Designing a minibinder for a Listeria DUF1433 protein

The target is a DUF1433 domain-containing protein from Listeria floridensis.

Target sequence: MKNQEKELIQEQKPRIEKFLNYNFNNIKSISLTNTYTNPTGVVHIEGYINDDKKLWIDAAVSGKNGVEVVNVTNYIDDHYVKPQYRYKFKNVTDIETEEKAKKKESSSTTTPKKRTFSSRYLR

Starting binder sequence: MGEVVGIVEIIPDEDDDDRVFLVFVLKLDEDSDSVYMTKEEYNKYRRIAKKVLRKFNDNIRVVALIRVGNKLIIIARAKKADAEDIQ

Predicted structure:
Amino acid sequence: MKNQEKELIQEQKPRIEKFLNYNFNNIKSISLTNTYTNPTGVVHIEGYINDDKKLWIDAAVSGKNGVEVVNVTNYIDDHYVKPQYRYKFKNVTDIETEEKAKKKESSSTTTPKKRTFSSRYLR
Amino acid sequence: MGEVVGIVEIIPDEDDDDRVFLVFVLKLDEDSDSVYMTKEEYNKYRRIAKKVLRKFNDNIRVVALIRVGNKLIIIARAKKADAEDIQ
Repeated sequence: MKNQEKELIQEQKPRIEKFLNYNFNNIKSISLTNTYTNPTGVVHIEGYINDDKKLWIDAAVSGKNGVEVVNVTNYIDDHYVKPQYRYKFKNVTDIETEEKAKKKESSSTTTPKKRTFSSRYLR
Repeated sequence: MGEVVGIVEIIPDEDDDDRVFLVFVLKLDEDSDSVYMTKEEYNKYRRIAKKVLRKFNDNIRVVALIRVGNKLIIIARAKKADAEDIQ
């Protein structure tokens, strides 16, 4: 594996993993094996999941920040996708935005939640 | 959706003798002057492209979508063995 190829894979690996783990069930391992350039000139990172080379994945490095979507075979869609994302999965930017919003809420709420006025409601 | 035109071209991968690119052209019902797809348009065309590929093999994947006027160009990547089954 060439140094530039290895560097690109290492750089993009966290984004690929985030996409796959968010949108799919039962992702046990992610192996990224090589890059190639498609006929339109876009660089892609190839690999497979779960130690099974038939579970083929492919990520275009085409977004402003790199990988946004991991392309998968129909087999992976049929057997691994989370049902709520089957036709409308979240790209990496969407996931990151959601994570930042959750961190901001968590930081904001670390202070005075402990005042328990027995806010149990019988209403 | 428009008319599906079968495989237009099989492109060898010079660096991988086990894999090829497949080019499909789909005729759309609408024209667009924009070179950009919205995220919603991309998801729509990706679903259509995957339906087209399902007619052939579940182990082929879409790797590029290009909208030019009233045509959707679908570039897929496949093993040679799976591409031969399409013919």

All structures and effects on binding described here are computed, not measured.

Does F21->V/R54->Y make this binder stickier to the target? No, it is predicted to be far less sticky. In the starting design, F21 on the binder's second strand rests against target Y36, N38 and P39, while R54 on its helix touches target N74 and forms a salt bridge with target D78. Valine has less reach than the ring, and tyrosine lacks the charge. The candidate has no reliable placement on the target, and either substitution could be responsible.

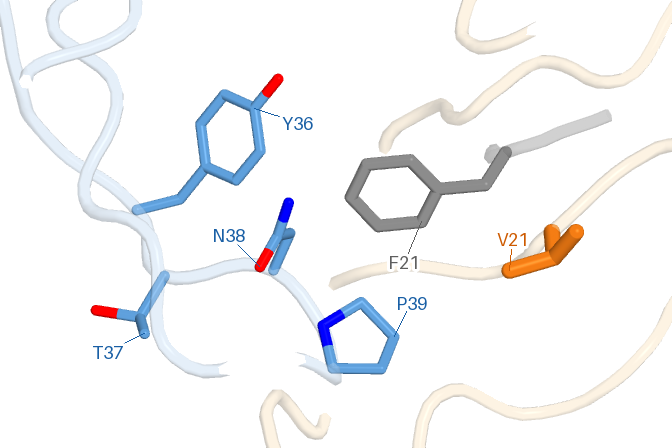
F21->V, with the old side chain in gray, the new one in orange and target Y36, T37, N38 and P39 in blue. Each close-up shows one of several predicted models, with close polar atoms joined by dashes; the text counts only contacts that most of the models share.

Is the R46->K variant going to bind the target worse? No, the prediction is about equal, so the starting design remains the running best. On the binder's helix, arginine lies against target F89, whereas lysine hydrogen-bonds to target N71. The charge is preserved, and the exchange of contacts appears to be an even one.

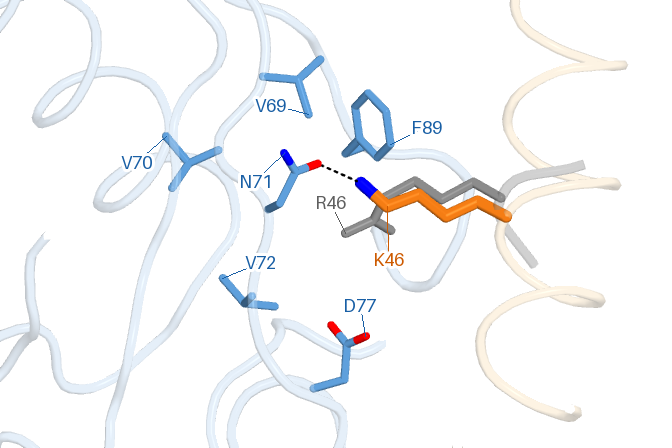
R46->K beside target N71, D77 and F89.

Any binding benefit from F21->L? None, it is a large predicted liability. Leucine is still hydrophobic, yet the binder no longer settles into a dependable pose. This suggests that target Y36, N38 and P39 need the broad, flat face of an aromatic ring.

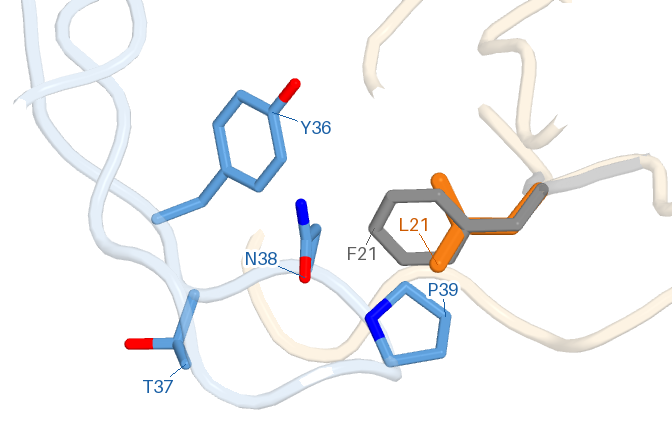
F21->L laid onto the earlier design's pose, near target Y36, N38 and P39.

Does R77->W make the binder stickier? No, modelled binding is much weaker. R77, on the binder's fourth strand, lies against target Y36 and W56 and pairs with target E46. Tryptophan leaves the binder's placement uncertain, perhaps because its rigid rings cannot fit where a flexible chain does.

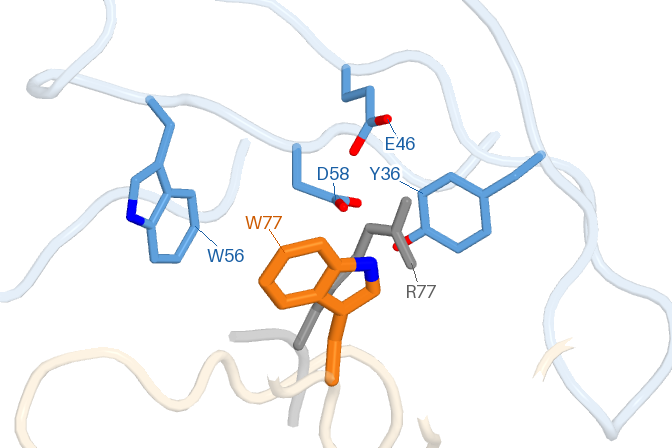
R77->W among target Y36, E46, W56 and D58.

Is the R46->L variant going to bind worse? No, it is predicted to bind better, and it becomes the running best. This helix position gives up its contact with target F89 and gains no lasting replacement, so the contacts do not explain the improvement. Since lysine makes little difference here, shedding positive charge or adding hydrophobic surface may be what helps.

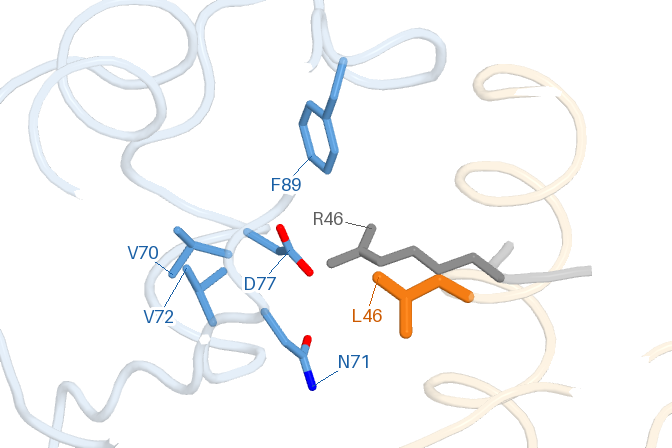
R46->L near target N71, V72 and F89.

Any binding benefit from F21->L/N43->L/R54->S? None, predicted binding falls sharply, and no trustworthy pose emerges. The binder loses its ring at 21, the helix asparagine that touches target F89, and the arginine that pairs with target D78. F21->L is already very costly alone, so this candidate says little about the other two substitutions.

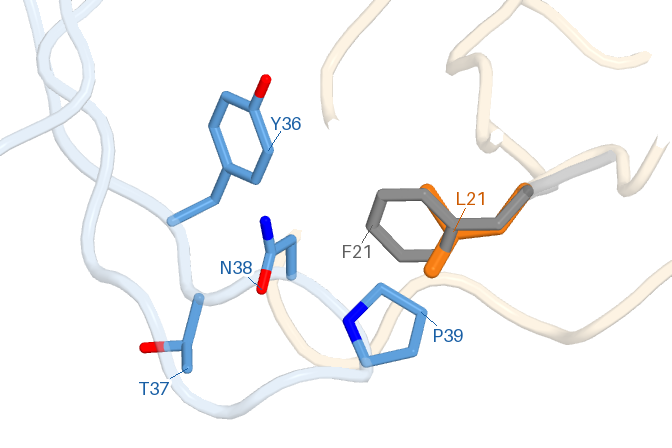
F21->L facing target Y36, T37, N38 and P39.

Does K27->E make the binder stickier? Yes, it is predicted to be stickier, and the substitution is carried forward. Neither lysine nor glutamate at this second-strand position keeps contact with the target. The charge reversal might act through longer-range electrostatics or the binder's own fold, but the contacts offer no explanation.

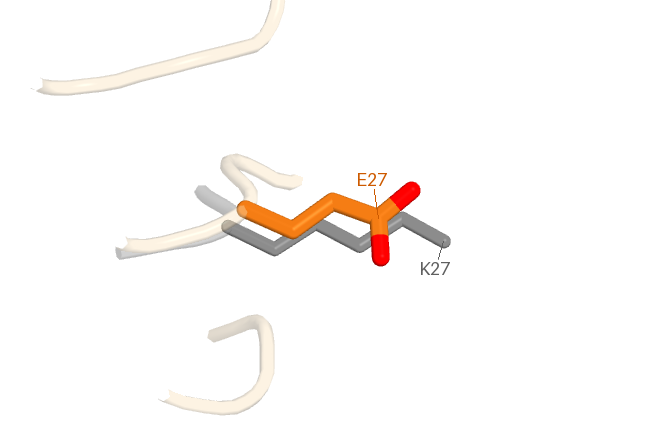
K27->E, with no target residue close enough to be drawn.

Will the V62->A variant bind worse? No, it is expected to bind about equally, and the running best keeps valine. This residue on the binder's third strand hydrogen-bonds to target N71 through its backbone. Alanine makes the same bond, which probably explains why trimming the side chain matters so little.

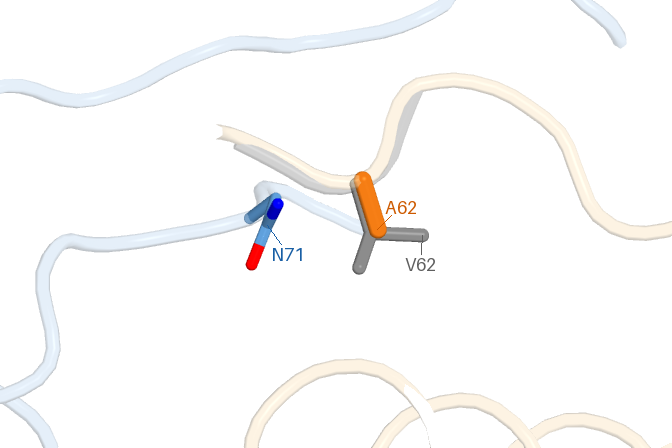
V62->A next to target N71.

Any binding benefit from N43->I? No benefit and no harm are predicted, so it is not kept. In the running best, the helix asparagine only grazes target Y87, K88 and F89. Isoleucine sits more firmly against the last two, but that extra packing is apparently not enough.

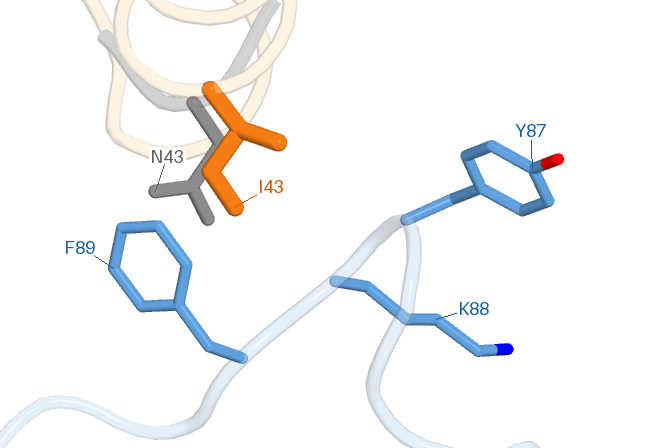
N43->I alongside target Y87, K88 and F89.

Does I11->D/F21->Q/I75->L make the binder stickier? No, it is far less sticky in the prediction. The original residues, on the binder's first, second and fourth strands, all press on target P39. Afterward the pose shifts: binder D11 has no stable contact, Q21 retains only target P39, and binder L75 just brushes target N38 and T40. Making a hydrophobic cluster polar is a likely cause, though the substitutions cannot be judged separately.

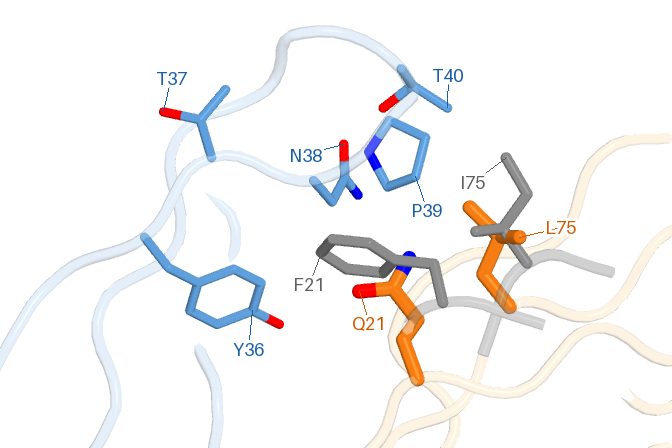
F21->Q/I75->L around target Y36, N38, P39 and T40.

Is the K39->A variant going to bind worse? No, computed binding is about equal, and the running best stands. The helix lysine forms a salt bridge with target D94, while alanine scarcely reaches target N91. Either that bridge is worth little, or new contacts from binder E40 and N43 to target K88 and F89 make up for it.

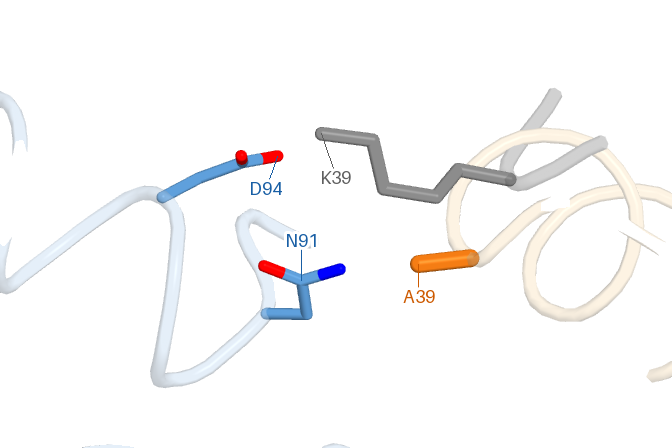
K39->A near target N91 and D94.

Any binding benefit from I11->L/N57->D/R61->Q? None, the combination is a predicted liability. Binder position 11 still touches target P39, and loop position 57 has no persistent contact before or after. On the binder's third strand, Q61 makes hydrogen bonds to the backbone of target W56, N71 and T73 but loses arginine's salt bridge to target E46. Binder K50 and D58 also lose hydrogen bonds. Removing a positive charge beside target E46 and D58 is a plausible cause, though it is not tested alone.

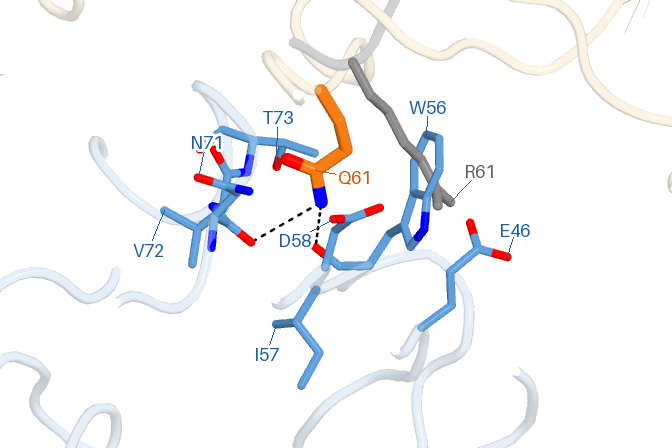
R61->Q among target E46, W56, D58, N71 and T73.

Does R47->H/K50->F make the binder stickier? No, it is expected to be much less sticky. On the binder's helix, R47 hydrogen-bonds to the backbone of target Y87, and K50 bonds to target N71 and V72 while pairing with target D77. The replacements only skim target Y87 and N74, and the binder shifts. These polar partners seem to call for long, positive side chains, although each substitution's share of the loss is unknown.

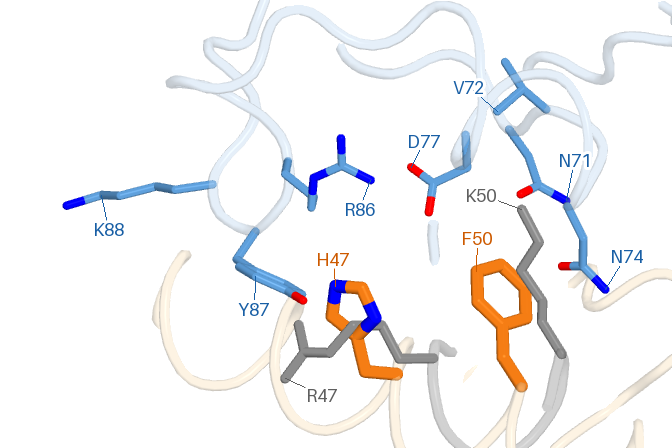
R47->H/K50->F with target N71, V72, N74, D77 and Y87.

Will the K39->L/F56->I variant bind worse? No, modelled binding is better, and this becomes the running best. Binder L39 trades the salt bridge with target D94 for packing against target N91. Position 56, farther along the helix, has no sustained target contact either way. Elsewhere, binder R61 gains a salt bridge with target D58, and binder E40 leans on target K88. Leucine may fill space that alanine cannot, but the gain could also come from F56->I.

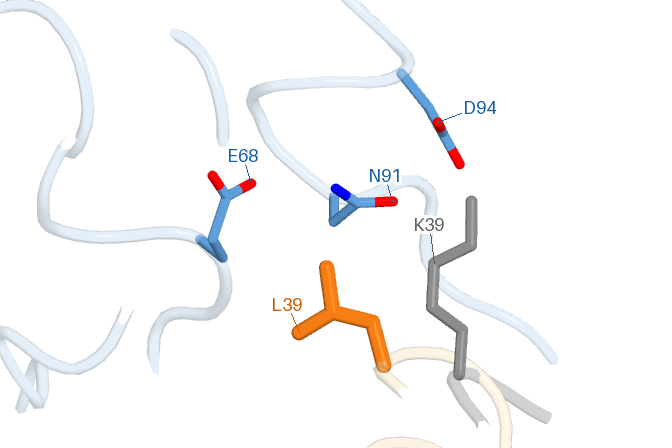
K39->L beside target E68, N91 and D94.

Any binding benefit from R77->L? Neither benefit nor harm is predicted, so arginine stays. Leucine keeps the contact with target Y36, and binder R19 takes over the salt bridge to target E46. Charge at 77 therefore looks replaceable, which points to size or shape as the trouble with tryptophan.

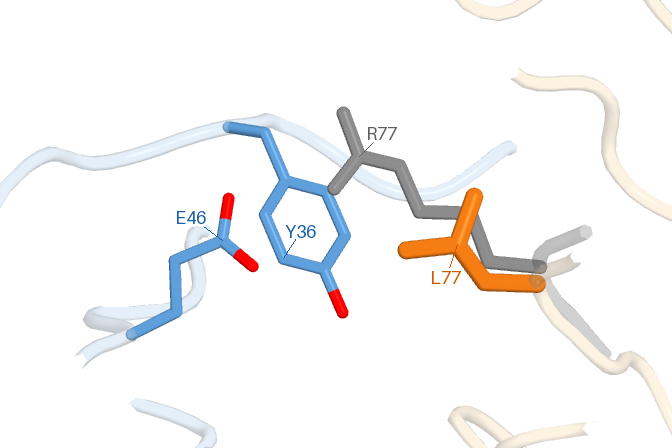
R77->L next to target Y36 and E46.

Does I11->L/E40->D/N43->Q make the binder stickier? Yes, it is predicted to be stickier, and all three substitutions are kept. Binder L11 still rests on target P39, and D40 on the helix preserves the salt bridge to target K88. Binder Q43 keeps asparagine's hydrogen bond to the backbone of target F89 and adds packing against target V69 and F89. Glutamine may help by combining reach with a polar tip that isoleucine lacks, but its effect is not isolated.

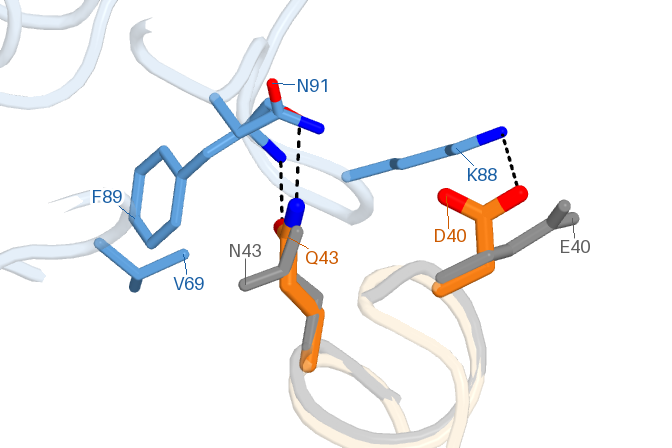
E40->D/N43->Q with target V69, K88, F89 and N91.

That candidate is the best overall and is predicted to bind far better than the starting design. It carries I11->L/K27->E/K39->L/E40->D/N43->Q/R46->L/F56->I.

Final binder sequence: MGEVVGIVEILPDEDDDDRVFLVFVLELDEDSDSVYMTLDEYQKYLRIAKKVLRKINDNIRVVALIRVGNKLIIIARAKKADAEDIQ

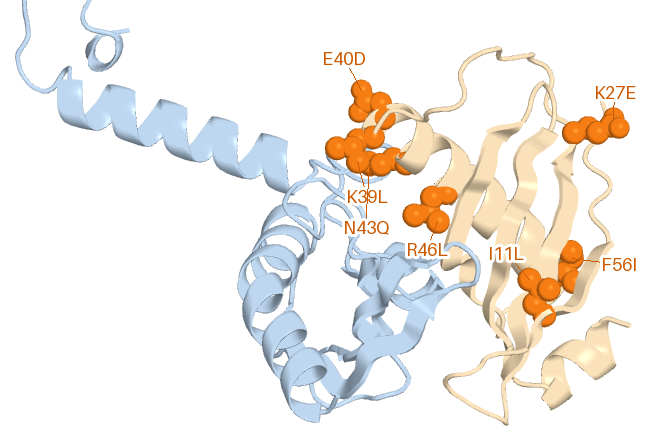
The whole final complex, with the target in pale blue, the binder in pale orange and the side chains that differ from the start as orange spheres.

For this target, the predictions favor a binder with an aromatic ring at 21 against target Y36, N38 and P39, supported by hydrophobic side chains at 11 and 75. They also favor keeping binder R47, K50, R54 and R61, whose positive side chains meet the target's Y87 backbone, D77, D78, and E46 with D58, respectively. The evidence for those four comes only from combined substitutions.

Elsewhere on the binder, leucine at 46, which lies against target N71 in the final complex, and glutamate at 27 each improve predicted binding alone. L39 with I56, and Q43 with D40 and L11, are favored as groups. Position 62 binds through its backbone and tolerates alanine, while 77 accepts arginine or leucine. The predictions argue against a smaller, nonaromatic residue at 21, tryptophan at 77, polar replacements around target P39, and stripping the positive side chains that anchor the interface.